Target, the bacterial ribonuclease VapC: MILRFLLDTNIVSAPVSIRPDPEIVRRIEQHAHECAIGAPVWHELVYGCRRLPRGRRRTALEAYLEEVVRASFPILAYDEAAAAWHGAERARLEELGAAAPYVDGQIAAIARTKGLTLVTANTKDFTRFSELDVEDWSRRRRR

Starting antibody Fv, numbered sequentially along each chain: VH: QVQLVQSGAEVKKPGASVKVSCKAFGYNFKLRPIHWVRQAPGQGLEWVGWIRPVSGKTNYAQKFQGRVTMTRDTSISTAYMELSRLRSDDTAVYYCARPYGWWTGLDIWGQGTMVTVSS VL: DIQMTQSPSSVSASVGDRVTIACRASESIGDDLNWYQQRPGKAPQLLIYAADSLESGVPSRFSGSGSGTDFTLTINSLQPEDFATYYCQQYYSTPYTFGGGTKLEIK

Predicted complex (target, then binder):
């Protein structure tokens, strides 16, 4: 299996939302065998789940994370290569006055150093990162 | 194209068992639960239960508890529903279906499997 | 178990009419309600999920409304292909019970 796409938090969680974006759901379905998430995204999913009060929504998200996300998508590490690229890129962006949130930098670094296209609904948040391929799978992309 | 294809019609005697298959095409079977819904002739829809493909965990409507067993084989993208100790009021079309997303409405349905229980 | 009550059980209408179908839950289900259309001899088809969200490919003459215990499906400007049976279903808690159905017949 050859990976092509790294999914950010809002993309990979769309199928479990109350009103899933149909284009995101369709694209995940189409490309399921080519998708991964980064460990920082896994952190955000677990954190977001544990912040929900006990109830039906939290139970549904727990099942989705364990049985779909963890079972079906590789979780890629923020490894030495990603850290090195991220450190250099962070310094470059700070010098330009274009610093990004730290977690966005980690996600970008994993995608860039693994040769993956980052999938996000917030493509403009990632335009600052050099040589990063970004796609928007949301319905709004068509505008 | 996404579709669910079910096994053919069955005629059974009271007290027997039936096992209906549901093969998924055009999507990753692991991404969605499979639900089973039945419909007696001229009657409404009745939810039987669901199965989660990865874990094999199930949830059955109480009236079927103890008589229904749902299983799956992820290597061939197939879900199964077995109903035992059949009686004449189990005569129905049995559908498999998958939800839109993880837990919303059932957007893809199999063609249905007629199960007739008669002496 | 959450009981779903549909009314009317049947309705006769003409092409071009507006039809409203009601569904009541025995306890609050928030917005966790689906609507299905079933033509004779065919599997059900999803029309609406989350009470008011149209499934892809469903004509805009269909709409859903309501929350909590009281829900409606509205068909504006009825077409010949709309003569079918309609079911609501709650997915708030298992068993995910259906309403008894509403048969829409041509007048």

Every structure and outcome here comes from prediction, and none has been measured.

## Trial 1: W103E

Problem: Heavy-chain W103, in CDR-H3, lies against target V16, R57 and A60 and hydrogen-bonds to the V16 backbone. What does W103E do?

Solution: The prediction is essentially unchanged, so the starting design remains the parent, the best design so far. Glutamate only grazes target R56 and A60. The contacts do not explain why losing so much packing costs so little.

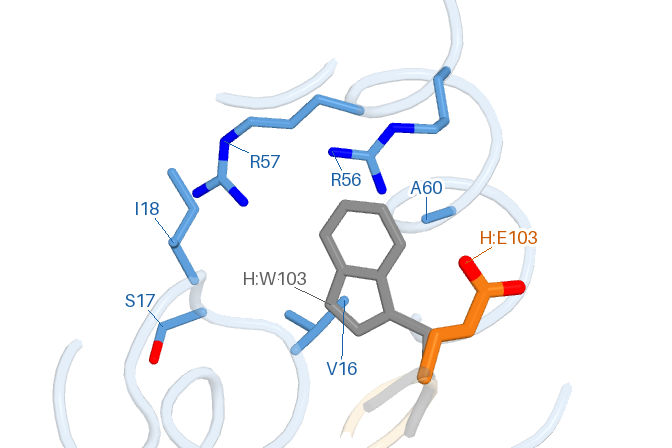
Heavy-chain W103E near target V16, R56, R57 and A60, with the old side chain gray, the new one orange and target residues blue. Each close-up shows one of several predicted models, with close polar atoms joined by dashes; a bond that most other predictions lack is treated as absent in the text.

## Trial 2: R98W

Problem: Heavy-chain R98, in CDR-H3, forms a salt bridge with target E29. How does R98W fare?

Solution: It brings a large predicted loss and is dropped. The antibody can no longer be placed on the target with confidence. Tryptophan cannot supply a positive charge, so losing the salt bridge is a plausible cause, although added bulk may also matter.

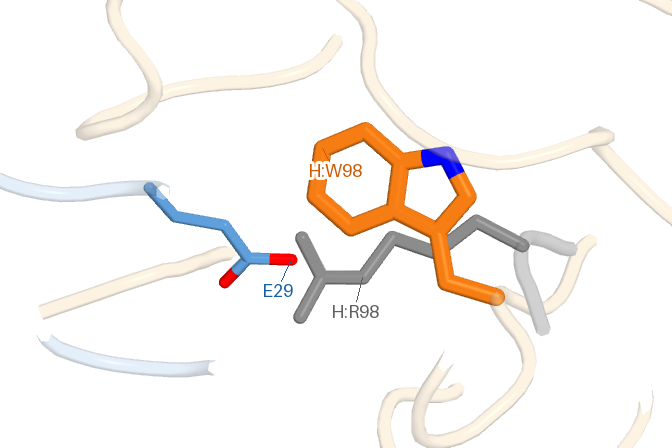
Heavy-chain R98W beside target E29.

## Trial 3: K30R

Problem: Heavy-chain K30, in CDR-H1, only brushes target E67, V68 and S72. What follows from K30R?

Solution: The design is predicted to do about as well as the parent, which keeps its lysine. Arginine makes glancing contact with target E67 and V68. Swapping one positive side chain for another probably matters little where neither engages the target closely.

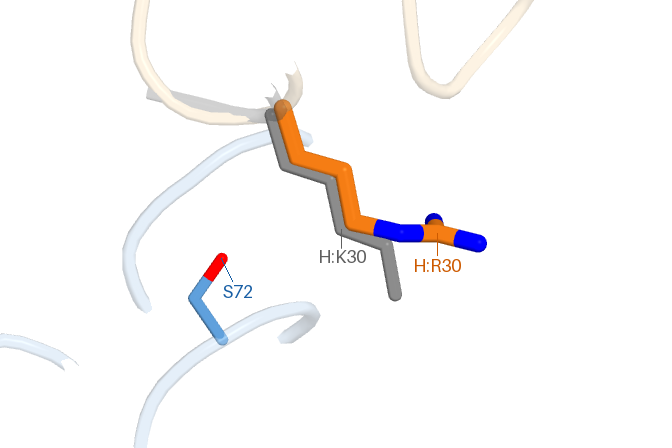
Heavy-chain K30R near target S72.

## Trial 4: Y100A

Problem: Heavy-chain Y100, in CDR-H3, rests on target P20 and P22 and hydrogen-bonds to the P20 backbone. What is the effect of Y100A?

Solution: The result is a predicted loss, and the parent stays. Alanine scarcely reaches target V25. Heavy-chain V54 also leaves target A71, and light-chain Y92 loses its backbone hydrogen bond to target R56. A methyl group is probably too small to cover the two prolines.

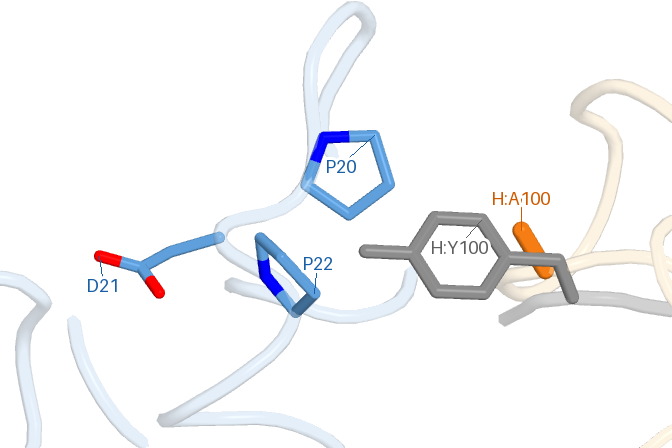
Heavy-chain Y100A with target P20, D21 and P22.

## Trial 5: Y100F

Problem: Heavy-chain Y100F removes only the hydroxyl from the tyrosine that covers target P20 and P22 and bonds to the P20 backbone. How does it compare with the parent?

Solution: This is a predicted gain, and Y100F enters the parent. Phenylalanine gives up the hydrogen bond, keeps both prolines and adds target V25. Aromatic rings stack well on proline, and this nonpolar patch appears to suit the ring better without a polar tip.

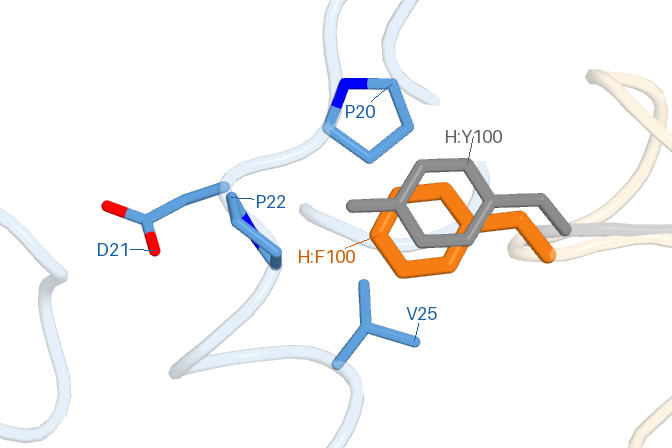
Heavy-chain Y100F with target P20, P22 and V25.

## Trial 6: G26T + Y27P + N28F

Problem: In CDR-H1, heavy-chain Y27 leans on target E29, while G26 and N28 have no lasting contact with the target. What happens with G26T + Y27P + N28F?

Solution: Together they give a predicted gain, and all three are carried forward. T26 hydrogen-bonds to target E29. P27 sits against target E29 and Q30, with a backbone hydrogen bond to target H33. F28 nestles among target E29, A32, V68, S72 and F73.

Elsewhere, heavy-chain L31 gains target P15 and E29, while heavy-chain F100 loses target V25. Proline may stiffen the loop while its neighbours add polar and nonpolar contacts, but no single edit can be given the credit.

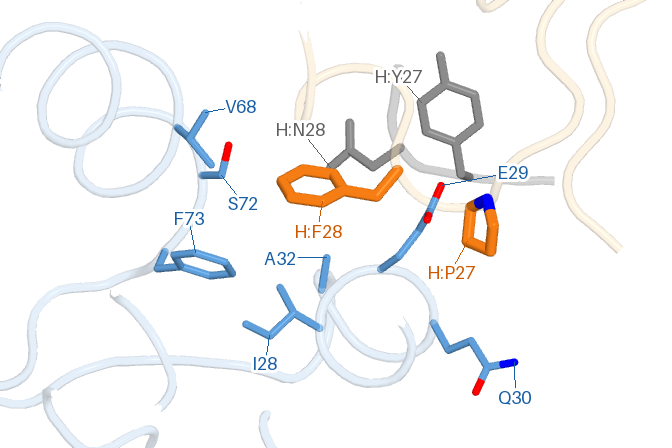
Heavy-chain Y27P + N28F among target E29, Q30, A32, V68, S72 and F73.

## Trial 7: V54L

Problem: Heavy-chain V54, in CDR-H2, sits against target E67. What does lengthening it with V54L do?

Solution: A large predicted loss follows, so valine stays. Leucine only skims target E67, V68 and S72. Heavy-chain K57 gains a salt bridge to target E67, but heavy-chain P27 and F28 lose some packing. The longer side chain may fit poorly and shift the neighbouring loop.

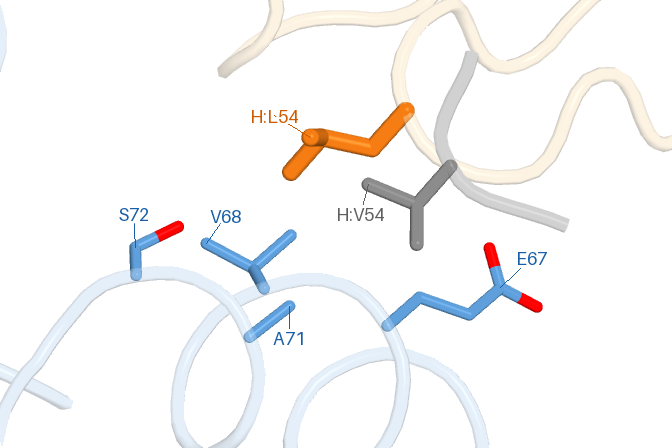
Heavy-chain V54L near target E67, V68, A71 and S72.

## Trial 8: P27Y + F28Y + S55T

Problem: Heavy-chain P27 contacts target E29, Q30 and H33, and heavy-chain F28 occupies the patch around target A32 and F73. In CDR-H2, S55 hydrogen-bonds to target E67. How does P27Y + F28Y + S55T fare?

Solution: The combination is discarded after a predicted loss. T55 preserves the serine's contacts, but Y27 hardly reaches target Q30 and Y28 retains only target A32. Heavy-chain L31 also loses target P15. This suggests that the trouble lies in CDR-H1, without singling out either tyrosine.

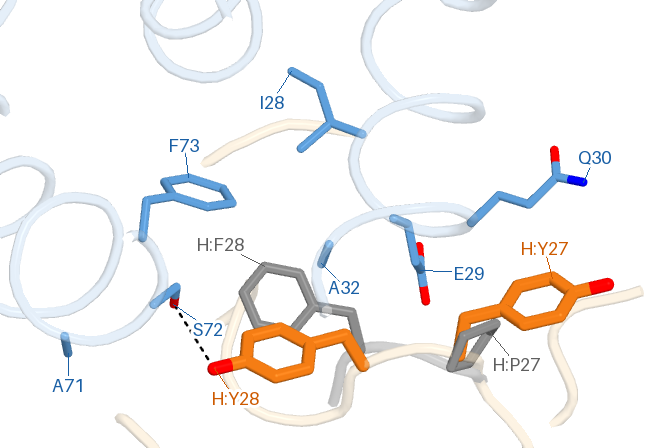
Heavy-chain P27Y + F28Y with target E29, Q30, A32, S72 and F73.

## Trial 9: P27Y + T104E + Y92K

Problem: Heavy-chain P27 meets target E29, Q30 and H33, heavy-chain T104 in CDR-H3 touches target P20, and light-chain Y92 in CDR-L3 lies against target R56. What comes of P27Y + T104E + Y92K?

Solution: The predicted loss is large, and none is kept. Y27 holds only target Q30, E104 has no stable contact, and K92 makes a backbone hydrogen bond to target R56. Losing proline's rigidity, placing a charge by a nonpolar patch, or bringing lysine near arginine could each contribute.

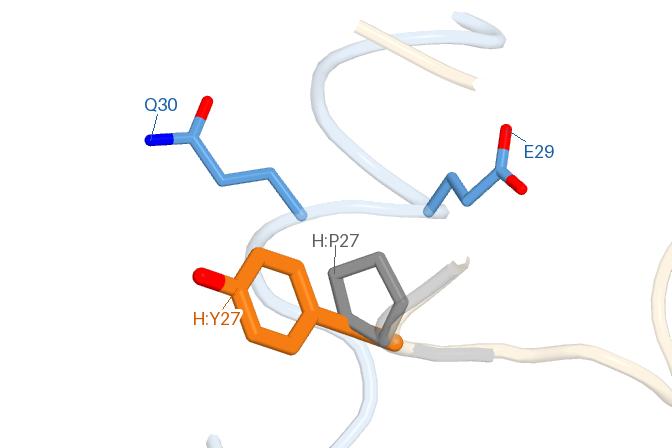
Heavy-chain P27Y beside target E29 and Q30.

## Trial 10: F28Y

Problem: Heavy-chain F28 touches target E29, A32, V68, S72 and F73. What does F28Y do alone?

Solution: It produces a predicted loss, and phenylalanine remains. Tyrosine hydrogen-bonds to target S72 and reaches H33, but leaves V68 and F73. The salt bridge from heavy-chain R98 to target E29 also disappears. Accommodating the hydroxyl probably repositions the ring and disturbs its neighbours.

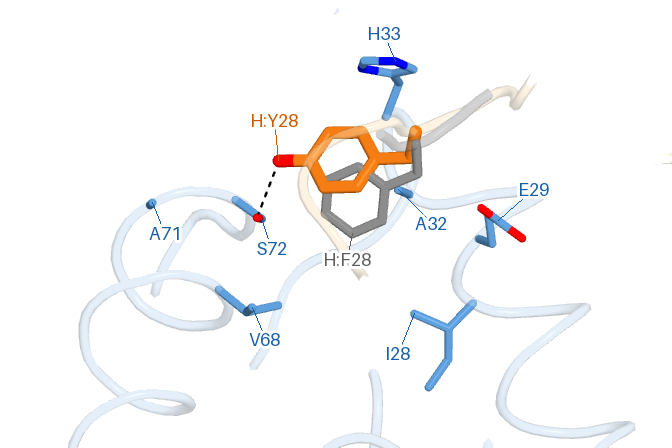
Heavy-chain F28Y among target E29, A32, H33, V68 and S72.

## Trial 11: R32F

Problem: Heavy-chain R32, in CDR-H1, makes a salt bridge with target E29. What is the effect of R32F?

Solution: R32F joins the parent with a predicted gain. Phenylalanine settles on target P15 and V25, although heavy-chain W102 loses contacts with target A60 and V68. Covering nonpolar surface seems worth more here than the salt bridge, perhaps because heavy-chain R98 already pairs with target E29.

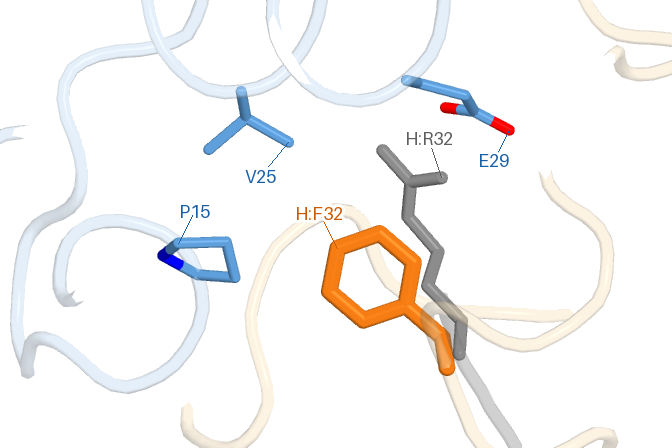
Heavy-chain R32F with target P15, V25 and E29.

## Trial 12: G101L

Problem: Heavy-chain G101, in CDR-H3, lightly touches target P15 and P20. What happens when G101L adds a side chain?

Solution: The edit causes a large predicted loss and is set aside. Leucine lies against target P20, but heavy-chain T104 loses that same proline and light-chain Y49 loses target R19. Leucine may crowd out its neighbours, or the loop may need a backbone shape that favors glycine.

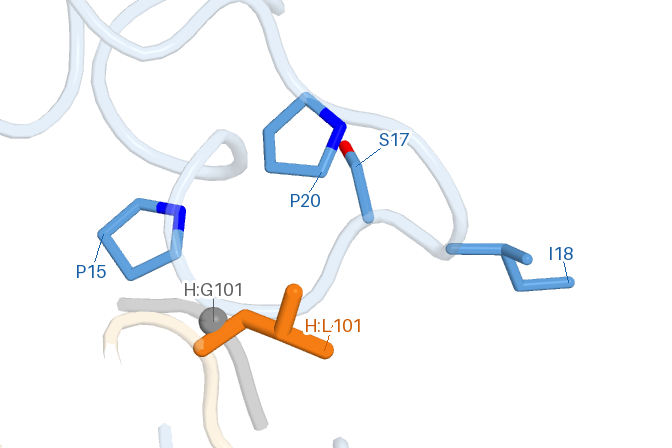
Heavy-chain G101L near target P15, S17, I18 and P20.

## Trial 13: T26G + R52Y + F100Q

Problem: Heavy-chain T26 hydrogen-bonds to target E29, and heavy-chain F100 covers target P20 and P22. In CDR-H2, R52 touches target A63 and forms a salt bridge with target E67. How does T26G + R52Y + F100Q compare?

Solution: A large predicted loss leaves the parent as it is. G26 makes no lasting contact, Y52 touches target E67 without a charge pair, and Q100 only grazes target P20 and V25. A hydrogen bond, a salt bridge and ring packing vanish together, so their separate costs are unknown.

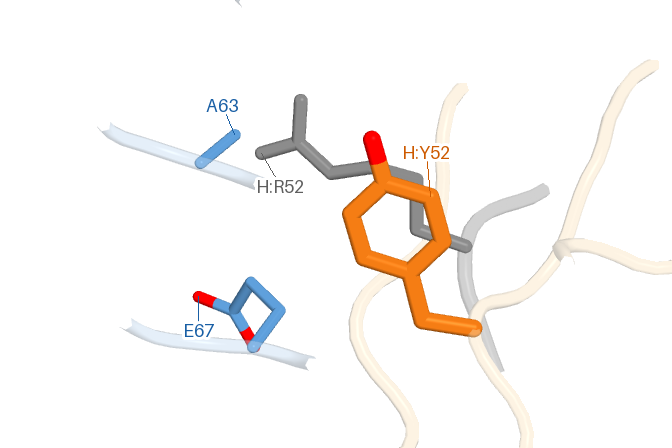
Heavy-chain R52Y beside target A63 and E67.

## Trial 14: T26R

Problem: Heavy-chain T26 donates a hydrogen bond to target E29. What does T26R do beside this acidic residue?

Solution: The outcome is a predicted loss, so threonine is retained. Arginine finds no steady partner, heavy-chain P27 comes away from target E29 and Q30, and heavy-chain F28 leaves target V68. Opposite charges still need suitable geometry, and arginine is probably too long for this spot.

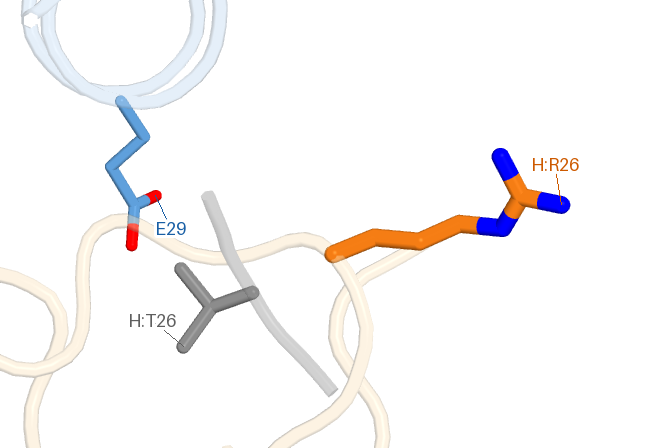
Heavy-chain T26R near target E29.

## Trial 15: L31Y

Problem: Heavy-chain L31, in CDR-H1, fits against target P15 and E29. What follows from L31Y?

Solution: Leucine stays, since tyrosine gives a large predicted loss. The new side chain contacts target V68 and S72 instead, hydrogen-bonding to S72. The ring seems too large for leucine's place, and its new contacts apparently do not compensate.

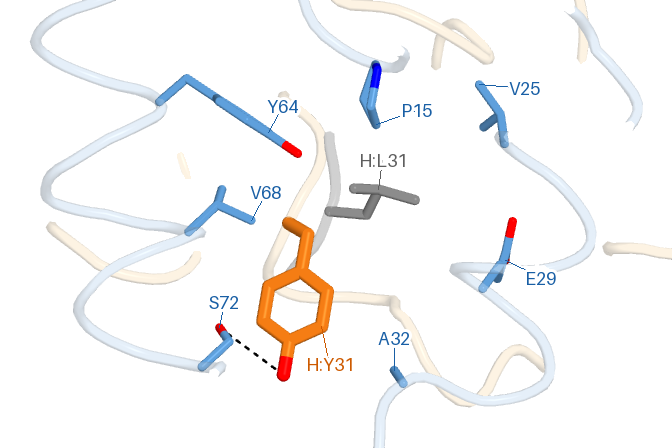
Heavy-chain L31Y among target P15, E29, V68 and S72.

## Trial 16: L31I + R98Q + S56V

Problem: Heavy-chain L31 touches target P15 and E29, and heavy-chain R98 pairs with that same glutamate. Light-chain S56, in CDR-L2, brushes target P22 and R139. What does L31I + R98Q + S56V do?

Solution: The set yields a large predicted loss and is rejected. No reliable binding arrangement emerges, so there are no new contacts to interpret. As with heavy-chain R98W, the missing positive charge is a likely cause, although the other two edits may contribute.

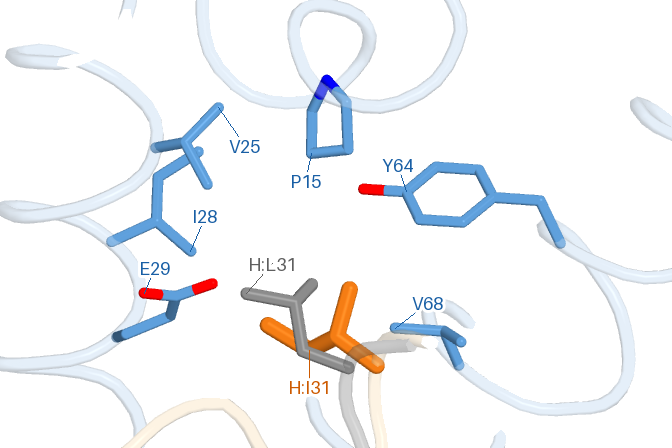
Heavy-chain L31I with target P15, V25, I28 and E29.

## Trial 17: F28L

Problem: Heavy-chain F28 spans target E29, A32, V68, S72 and F73. How does F28L fare?

Solution: The prediction holds roughly level, and the parent keeps phenylalanine. Leucine retains target E29 and A32, while heavy-chain K30 gains a hydrogen bond to the backbone of target A71. A smaller nonpolar side chain appears sufficient, perhaps helped by that new bond.

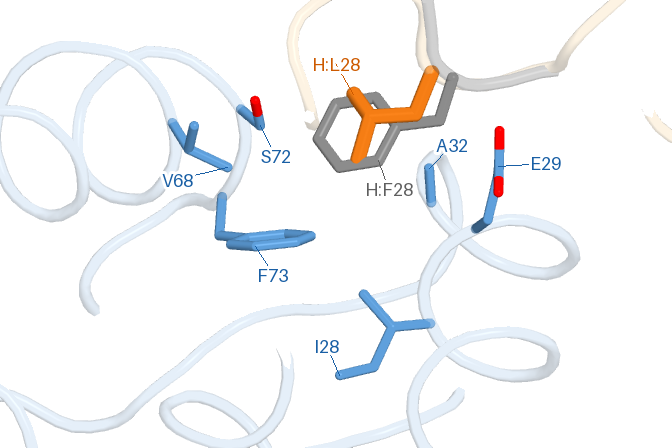
Heavy-chain F28L among target E29, A32, V68, S72 and F73.

## The resulting design

The best design carries heavy-chain G26T + Y27P + N28F + R32F + Y100F. It shows a large predicted gain over the start, with a confidently modelled interface.

Its sequence: VH: QVQLVQSGAEVKKPGASVKVSCKAFTPFFKLFPIHWVRQAPGQGLEWVGWIRPVSGKTNYAQKFQGRVTMTRDTSISTAYMELSRLRSDDTAVYYCARPFGWWTGLDIWGQGTMVTVSS VL: DIQMTQSPSSVSASVGDRVTIACRASESIGDDLNWYQQRPGKAPQLLIYAADSLESGVPSRFSGSGSGTDFTLTINSLQPEDFATYYCQQYYSTPYTFGGGTKLEIK

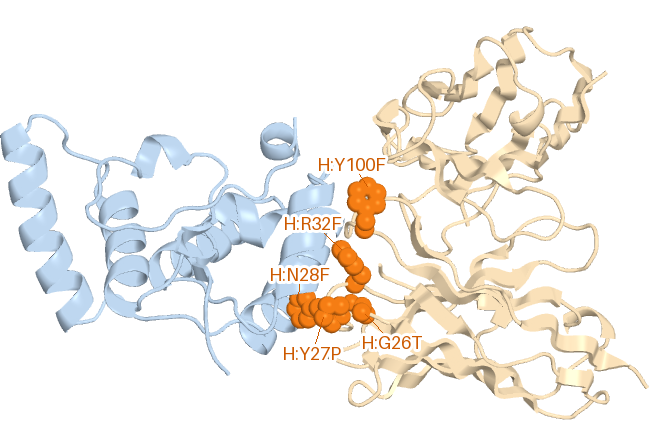
The whole final complex, with the target pale blue, the antibody pale orange and side chains that differ from the start as orange spheres.

The predictions favor nonpolar cover for target P15, P20, P22 and V25, supplied by phenylalanines at heavy-chain 32 and 100 and leucine at 31. Around target E29 and A32, they favor heavy-chain T26 and P27 together with phenylalanine or leucine at 28.

They also favor keeping heavy-chain R98 paired with target E29. Heavy-chain R52 and S55 engage target E67, heavy-chain W102 lies on target V16, A63 and Y64, and light-chain D32 and D52 pair with target R56 and R19, respectively, though none of these five is tested alone. Heavy-chain 103 tolerates glutamate despite the tryptophan's broad contact.

The predictions argue against enlarging heavy-chain T26, L31, V54 or G101, putting tyrosine in place of phenylalanine at heavy-chain 28 or 100, stripping the ring from 100, or replacing R98.